The target was a homolog of the copper homeostasis protein CutC from Strongyloidea, and the sequence used may represent just one domain. Its site spanned several largely hydrophobic strands, together with neighbouring helices and loops.

Target sequence: MIRPRSGDFIYTGDEIDVMLEDLRAMKGIGVTGFVFGVLNSSGALDEANCCRLIQAARPLRCTLHRAFDLVKDWKTALELAAKLGFKAILTSGQAATAMDGARRLKKMQEAAEDRLQIMAGPLKLT

Starting minibinder, 64 residues: MSLLIALLSRMSEEDREKFMKIRDRAREQGEEPSAEEIEEIIDIMAKLGYPNIVLIIIPDPEDN

Folding the sequences together gives this model.
């Protein structure tokens, strides 16, 4: 079976249900937080499913992972991530070069203010 | 029985060493894992069948 892997972060309802079950099981082992991300087919955060996952994770801290690097409009996605309750975003700045990435990361942190942390990550090319 | 212990037992020796090194550093330093360390954990968890939700060790925020 050939299908896009985690690179598009779009999940079926059954896949979301599995993710919720896994999150609840991991919550029971005493972890202090989670990292995840769900997109819709429009290239935006999947608001409903991200909300379900964040609510299931409460009160633990949630970080939006590199799915953020795939959104079409990072400003809109950042605002939605803050609204949903993510406390951090893991991103390389959505850029092909370190210079452009650093500029974008600065703008992202300015837009986030104190609502969430922008965590600078390296580009994953492999 | 801890799920964490079960996950550790399923990791390769290399991945287990990476995971434990990250966890121990984060706990000892009182810091969250770095972005690079989180991406390593994501890759490890994906191999174990959890590609989309990873656990992290977040130190208690005792900011002064």
């Amino acid at each position: 079976m050939i299908r896009p892997r985690s690179g598009d972060f779009i999940y079926t309802g059954d896949e979301i249900d599995v993710m919720l079950e896994d999150l609840r099981a991991m919550k029971g082992i005493g972890v202090t937080g989670f990292v995840f991300g769900v997109l819709n087919s429009s290239g935006a955060l999947d608001e409903a499913n991200c909300c379900r996952l964040i609510q299931a994770a409460r009160p633990l801290r949630c970080t939006l992972h590199r799915a953020f690097d795939l959104v079409k409009d990072w400003k809109t996605a950042l605002e939605l991530a803050a609204k949903l309750g993510f406390k951090a975003i893991l991103t390389s700045g959505q850029a092909a070069t370190a210079m452009d990435g650093a500029r974008r990361l600065k703008k992202m942190q300015e837009a986030a203010e104190d609502r969430l942390q922008i965590m600078a990550g390296p580009l994953k090319l492999t | 029985m801890s799920l964490l212990i079960a996950l550790l037992s399923r990791m390769s020796e290399e991945d287990r060493e990476k995971f434990m090194k990250i966890r121990d550093r984060a706990r000892e330093q009182g810091e969250e894992p770095s972005a690079e360390e989180i991406e390593e954990i994501i890759d490890i968890m994906a191999k174990l069948g959890y590609p989309n939700i990873v656990l992290i060790i977040i130190p208690d925020p005792e900011d002064n």

The site included the target's strand from Thr32 to Phe36, a helix bearing Met19, Leu23, Met26 and Ile29, the loop residues Tyr11 and Arg61, and Met119 on another strand. The starting binder could not be placed on the target with confidence. All structures and binding outcomes described here were computed, and none was measured.

Round 1 made two changes in the binder's third helix, Glu36Asp and Glu39Asp, and predicted binding stayed about the same. Both shortened an acidic side chain while keeping its charge. The binder's placement remained uncertain, leaving no reliable contacts to compare, and the starting design stayed the running best.

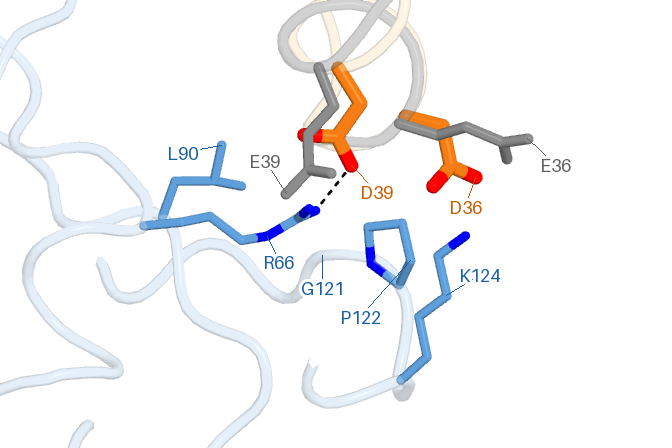
Glu36Asp and Glu39Asp, with old side chains in gray, new ones in orange, and target residues including Arg66, Leu90 and Lys124 in blue. Dashes in these pictures mark polar contacts in a single prediction; the text follows the consensus of the predictions, so the two can differ.

In round 2, Val54Thr in the binder's strand was predicted to strengthen binding, and it was carried forward. The binder now took a defined position, with Thr54 making a backbone-to-backbone hydrogen bond to target Val35, as in paired strands. Valine has the same backbone groups, so the benefit was probably indirect: threonine kept the branched shape that suits a strand while making the position more polar.

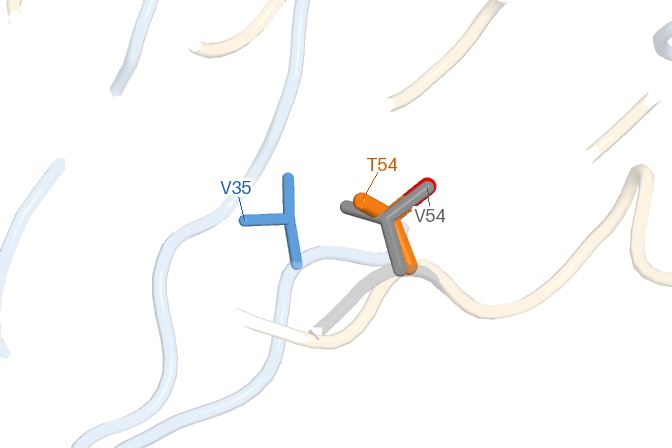
Val54Thr, shown with target Val35.

Round 3 combined Glu32Asp in a binder loop with Ile57Pro in its strand, and the modelled interaction got stronger. The shorter Asp32 kept the salt bridge to target Arg61, though it no longer lay against that side chain as glutamate had. Ile57 had rested on target Val31, whereas proline only grazed Val31 and Thr32. Binder Ile53 gained contact with target Leu23, and binder Ile56 lost a backbone hydrogen bond to Thr32. The strand may have settled differently, but neither change could be credited alone. Both were kept.

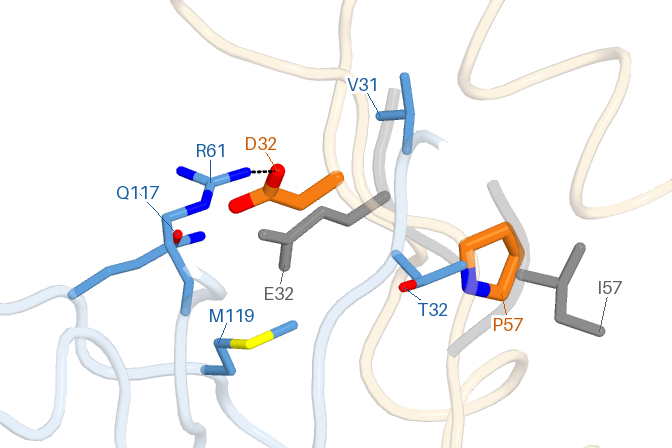
Glu32Asp and Ile57Pro, with target Val31, Thr32 and Arg61.

Asn52Gln, in the loop before the binder's strand, weakened the modelled interaction in round 4 and was dropped. Asn52 had hydrogen-bonded to target Tyr11 while sitting against Tyr11 and Met19. Glutamine still touched both but lost the hydrogen bond, and binder Ile53 came away from target Phe36. The extra methylene probably carried the amide out of position.

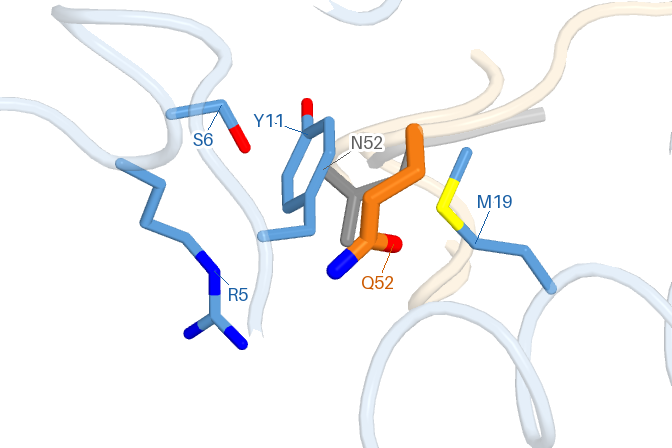
Asn52Gln, with target Arg5, Ser6, Tyr11 and Met19.

Round 5 tried Ile58Asn in the loop after the strand, leaving predicted binding essentially level and the running best as it was. Isoleucine had touched target Thr32, Gly33 and Arg61, while asparagine reached only Thr32. Binder Ile56 gained contact with Thr32, but binder Pro51 and Ile53 parted from target Arg5 and Leu23, respectively. The contacts did not explain why these losses cost so little.

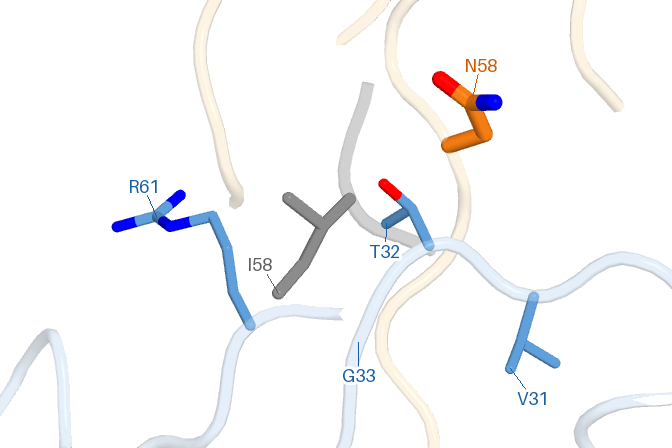
Ile58Asn, with target Val31, Thr32, Gly33 and Arg61.

With Leu7Phe in the binder's first helix, round 6 gave a stronger modelled interaction and a new running best. Leucine had made no consistent contact with the target, but the larger phenylalanine reached Ile29 on the target's helix. Binder Ile53 also met target Met26, and binder Ile58 formed a backbone hydrogen bond to target Thr32. Covering more of the helix's nonpolar surface was a plausible source of the gain.

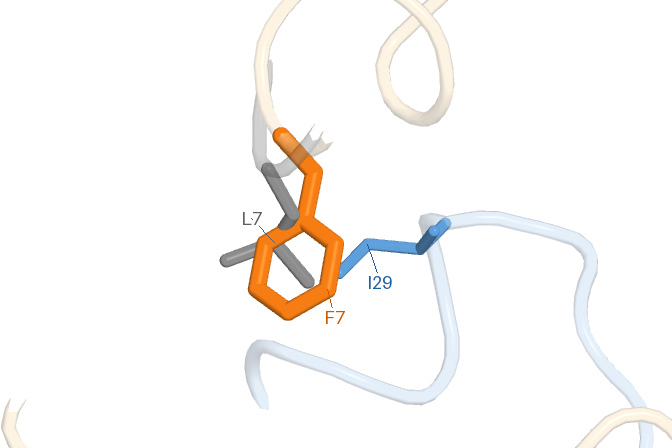
Leu7Phe, shown with target Ile29.

Round 7 introduced Asp32Trp, which was predicted to weaken binding greatly and was discarded. The binder loop traded its salt bridge with target Arg61 for contact between the tryptophan and target Gly33 and Arg61. Binder Ile56 gained a backbone hydrogen bond to target Thr32, but binder Leu4 lost target Ile29 and binder Ile58 lost Arg61. A bulky neutral ring appeared to be a poor substitute for a negative charge beside the arginine.

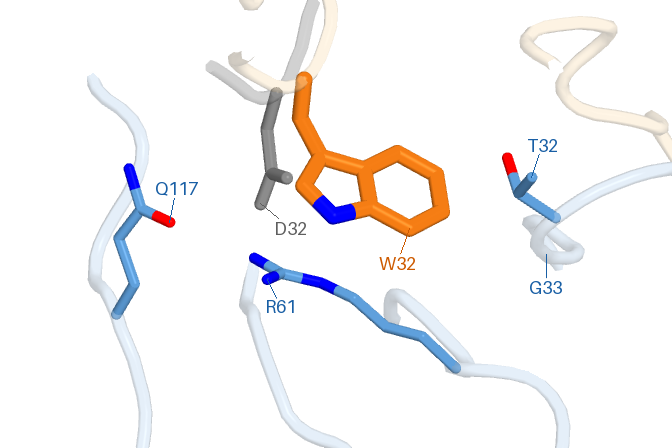
Asp32Trp, with target Thr32, Gly33, Arg61 and Gln117.

Round 8 paired Asp32Trp with Asn52His, and the modelled interaction got much weaker than that of the running best. Tryptophan again lay against target Gly33 and Arg61 with no salt bridge. Histidine preserved the hydrogen bond to target Tyr11 and the contacts with Tyr11 and Met19. Target Met26 gained binder Leu3 but lost binder Met45 and Ile53, and Ile53 also left target Phe36. Given round 7, the tryptophan could have accounted for much of the decline. Neither change was kept.

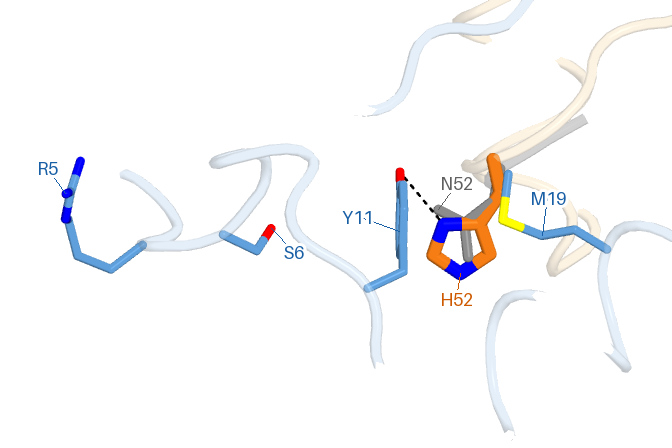
Asn52His, with target Arg5, Ser6, Tyr11 and Met19.

In round 9, Asn52His came with the strand change Ile56Leu, and the pair was predicted to weaken binding. His52 stayed against target Tyr11 and Met19, but its hydrogen bond went to Asp22 instead of Tyr11. Leu56, like isoleucine, bonded to the backbone of target Gly33 and touched Gly33 and Val35. Val35 gained binder Thr54 but lost binder Ile38, while binder Ile53 lost target Leu23. The effects of the two changes could not be separated here, and both were set aside.

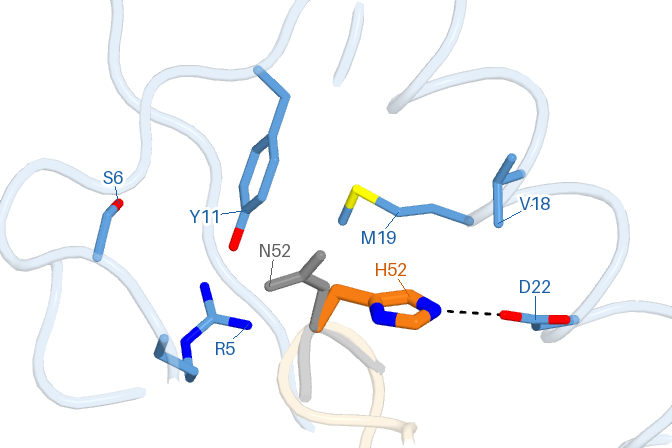
Asn52His, with target residues including Tyr11, Val18, Met19 and Asp22.

Leu3Pro and Leu4Met, at the start of the binder's first helix, strengthened the modelled interaction in round 10 and entered the running best. Both new residues touched target Ile29, as the leucines had, although position 3 no longer reached Gly28. Binder Leu55 shifted from target Val31 to Thr32, and binder Ile58 lost its backbone hydrogen bond to Thr32. Proline is often tolerated in a helix's first turn and methionine is flexible, but the contacts offered no clear explanation, and neither change was tested alone.

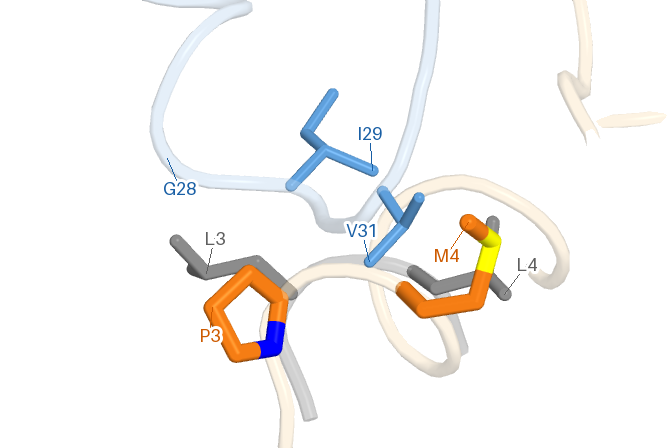
Leu3Pro and Leu4Met, with target Gly28, Ile29 and Val31.

Round 11 altered the binder's strand with Leu55Ala and Ile56Leu, and predicted binding weakened sharply. Leu55 had nestled among target Met26, Ile29, Thr32 and Phe34. Alanine kept Met26 and Phe34 and picked up Val31, but lost Ile29 and Thr32. Position 56 retained its contacts. A methyl group may have underfilled the space between the target's helix and strand, though this round alone could not divide the blame. The pair was dropped.

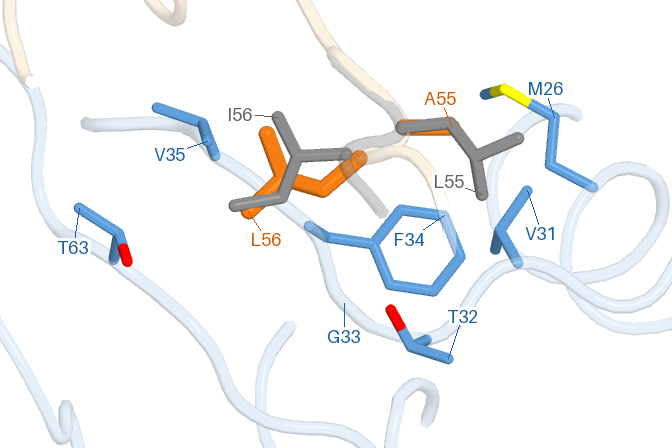
Leu55Ala and Ile56Leu, with target Met26 and the stretch from Val31 to Val35.

The modelled interaction got far weaker with Phe7Trp in round 12, so phenylalanine stayed in the binder's first helix. Phe7 had leaned on target Ile29, whereas tryptophan met Met26 instead. Together with round 6, this suggested a preferred size: leucine fell short of Ile29, phenylalanine reached it, and the larger indole apparently had to sit elsewhere.

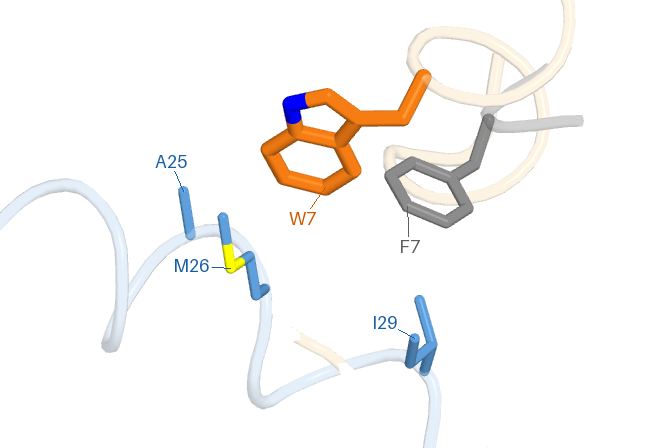
Phe7Trp, with target Ala25, Met26 and Ile29.

Round 13 applied Asp32Trp to the updated running best, and it was again predicted to weaken binding severely. Tryptophan touched target Arg61 but could not form the salt bridge, while binder Ile53 and Leu55 lost target Leu23 and Ile29, respectively. The lost charge pair was common to every tryptophan variant here, although added bulk may also have mattered. Asp32 was retained.

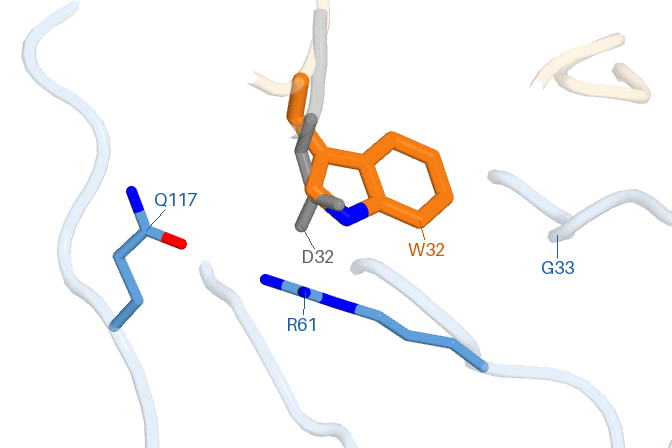
Asp32Trp, with target Gly33, Arg61 and Gln117.

Asn52His, tried alone in round 14, made the modelled interaction weaker and was not adopted. Histidine kept the hydrogen bond to target Tyr11 and still touched Tyr11 and Met19. Binder Met4 and Glu36 gained contacts with target Val31 and Pro122, respectively, and binder Glu39 formed a salt bridge with target Arg66, while binder Leu55 lost target Thr32. These contacts did not readily explain the decline. Since glutamine had also fared worse, asparagine's compact size may have suited this spot.

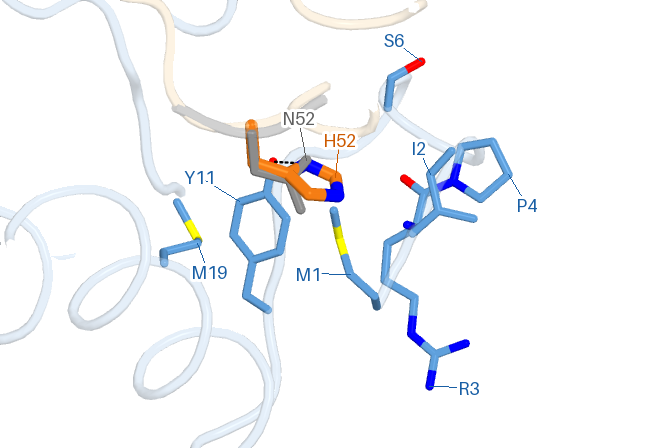
Asn52His, with target Met1 through Pro4, Ser6, Tyr11 and Met19.

Round 15 returned to Ile58Asn, which this time was predicted to weaken binding and was left out. Asparagine kept contact with target Thr32 but lost Arg61. Binder Leu55 left target Met26 and Thr32 for Val31, while binder Thr54 gained contact with target Val35 and binder Ile56 bonded backbone to backbone with Thr32. The contrast with round 5 suggested that the cost of a polar residue here depended on the rest of the binder.

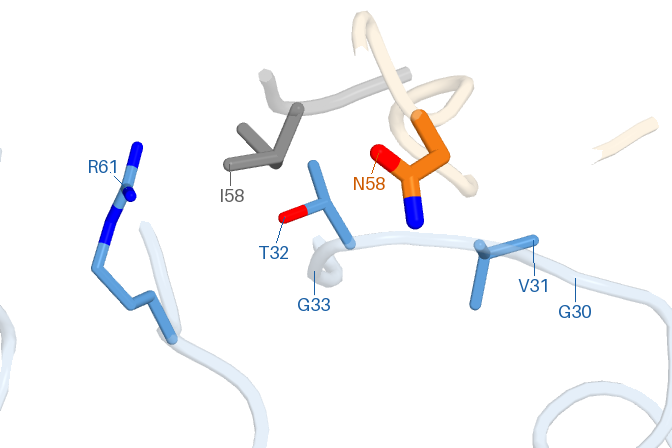
Ile58Asn, with target Gly30 through Gly33 and Arg61.

In round 16, Ile56Leu on its own weakened the modelled interaction, and isoleucine stayed. The backbone hydrogen bond to target Gly33 and the contacts with Gly33 and Val35 all survived, and binder Thr54 gained contact with Val35. The contacts left the loss unexplained, but isoleucine's branching near the backbone may have supported the strand better. The larger drop in round 11, from the same running best, implied that Leu55Ala had added harm of its own.

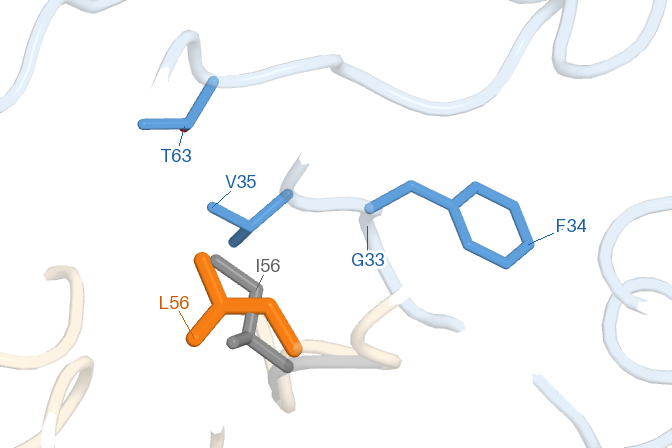
Ile56Leu, with target Gly33, Phe34, Val35 and Thr63.

Round 17 placed Ile38Leu in the binder's third helix, and predicted binding became much weaker. Isoleucine had spanned target Val35 and Met119, while leucine touched only Met119. Binder Ile53 lost target Leu23, and binder Leu55 exchanged target Ile29 and Thr32 for Val31. A new contact between binder Ile56 and target Phe34, and a backbone hydrogen bond from binder Ile58 to Thr32, did not compensate. Because the two side chains are isomers, shape was the likely cause. The change was rejected.

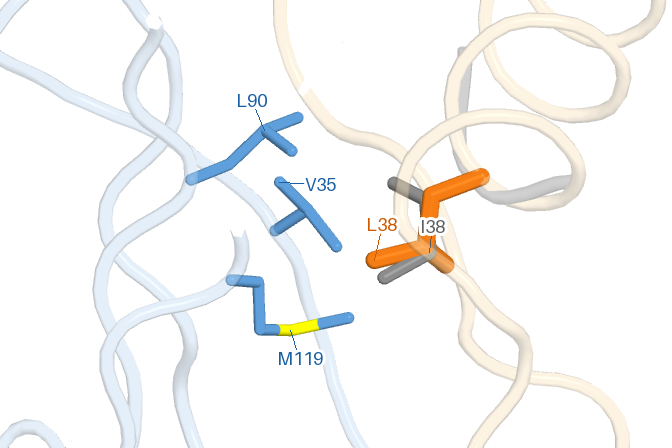
Ile38Leu, with target Val35, Leu90 and Met119.

The best design overall came from round 10 and carried Leu3Pro, Leu4Met, Leu7Phe, Glu32Asp, Val54Thr and Ile57Pro. It had a confidently modelled interface and was predicted to bind far more strongly than the start.

Final sequence: MSPMIAFLSRMSEEDREKFMKIRDRAREQGEDPSAEEIEEIIDIMAKLGYPNITLIPIPDPEDN

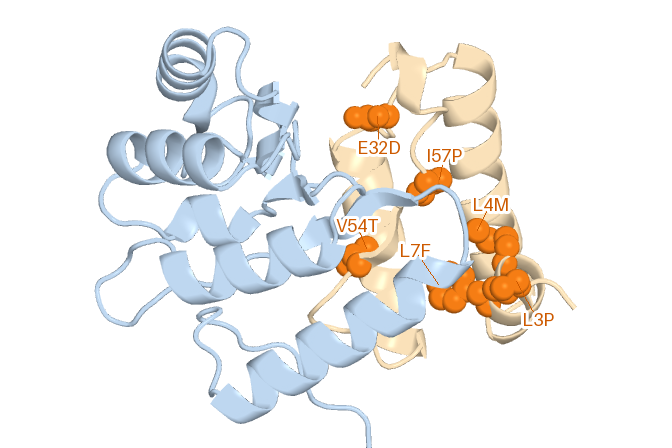
The whole final complex, with the target in pale blue, the binder in pale orange, and side chains that differ from the start as orange spheres.

For this target, the predictions favored a binder strand paired through the backbones of Thr54 and Ile56 with target Val35 and Gly33. Hydrophobic side chains surrounded that pairing: binder Ile53 and Leu55 lay between the target's helix and strand, binder Ile38 spanned target Val35 and Met119, and binder Phe7 covered target Ile29 alongside binder Pro3 and Met4. The favored polar residues were a compact amide at binder position 52, facing target Tyr11, and an acid at position 32, facing target Arg61. On the binder, the predictions argued against tryptophan at 7 or 32, glutamine or histidine at 52, probably alanine at 55 and, in the final design, asparagine at 58. At 38 and 56 they preferred isoleucine even to a replacement as similar as leucine.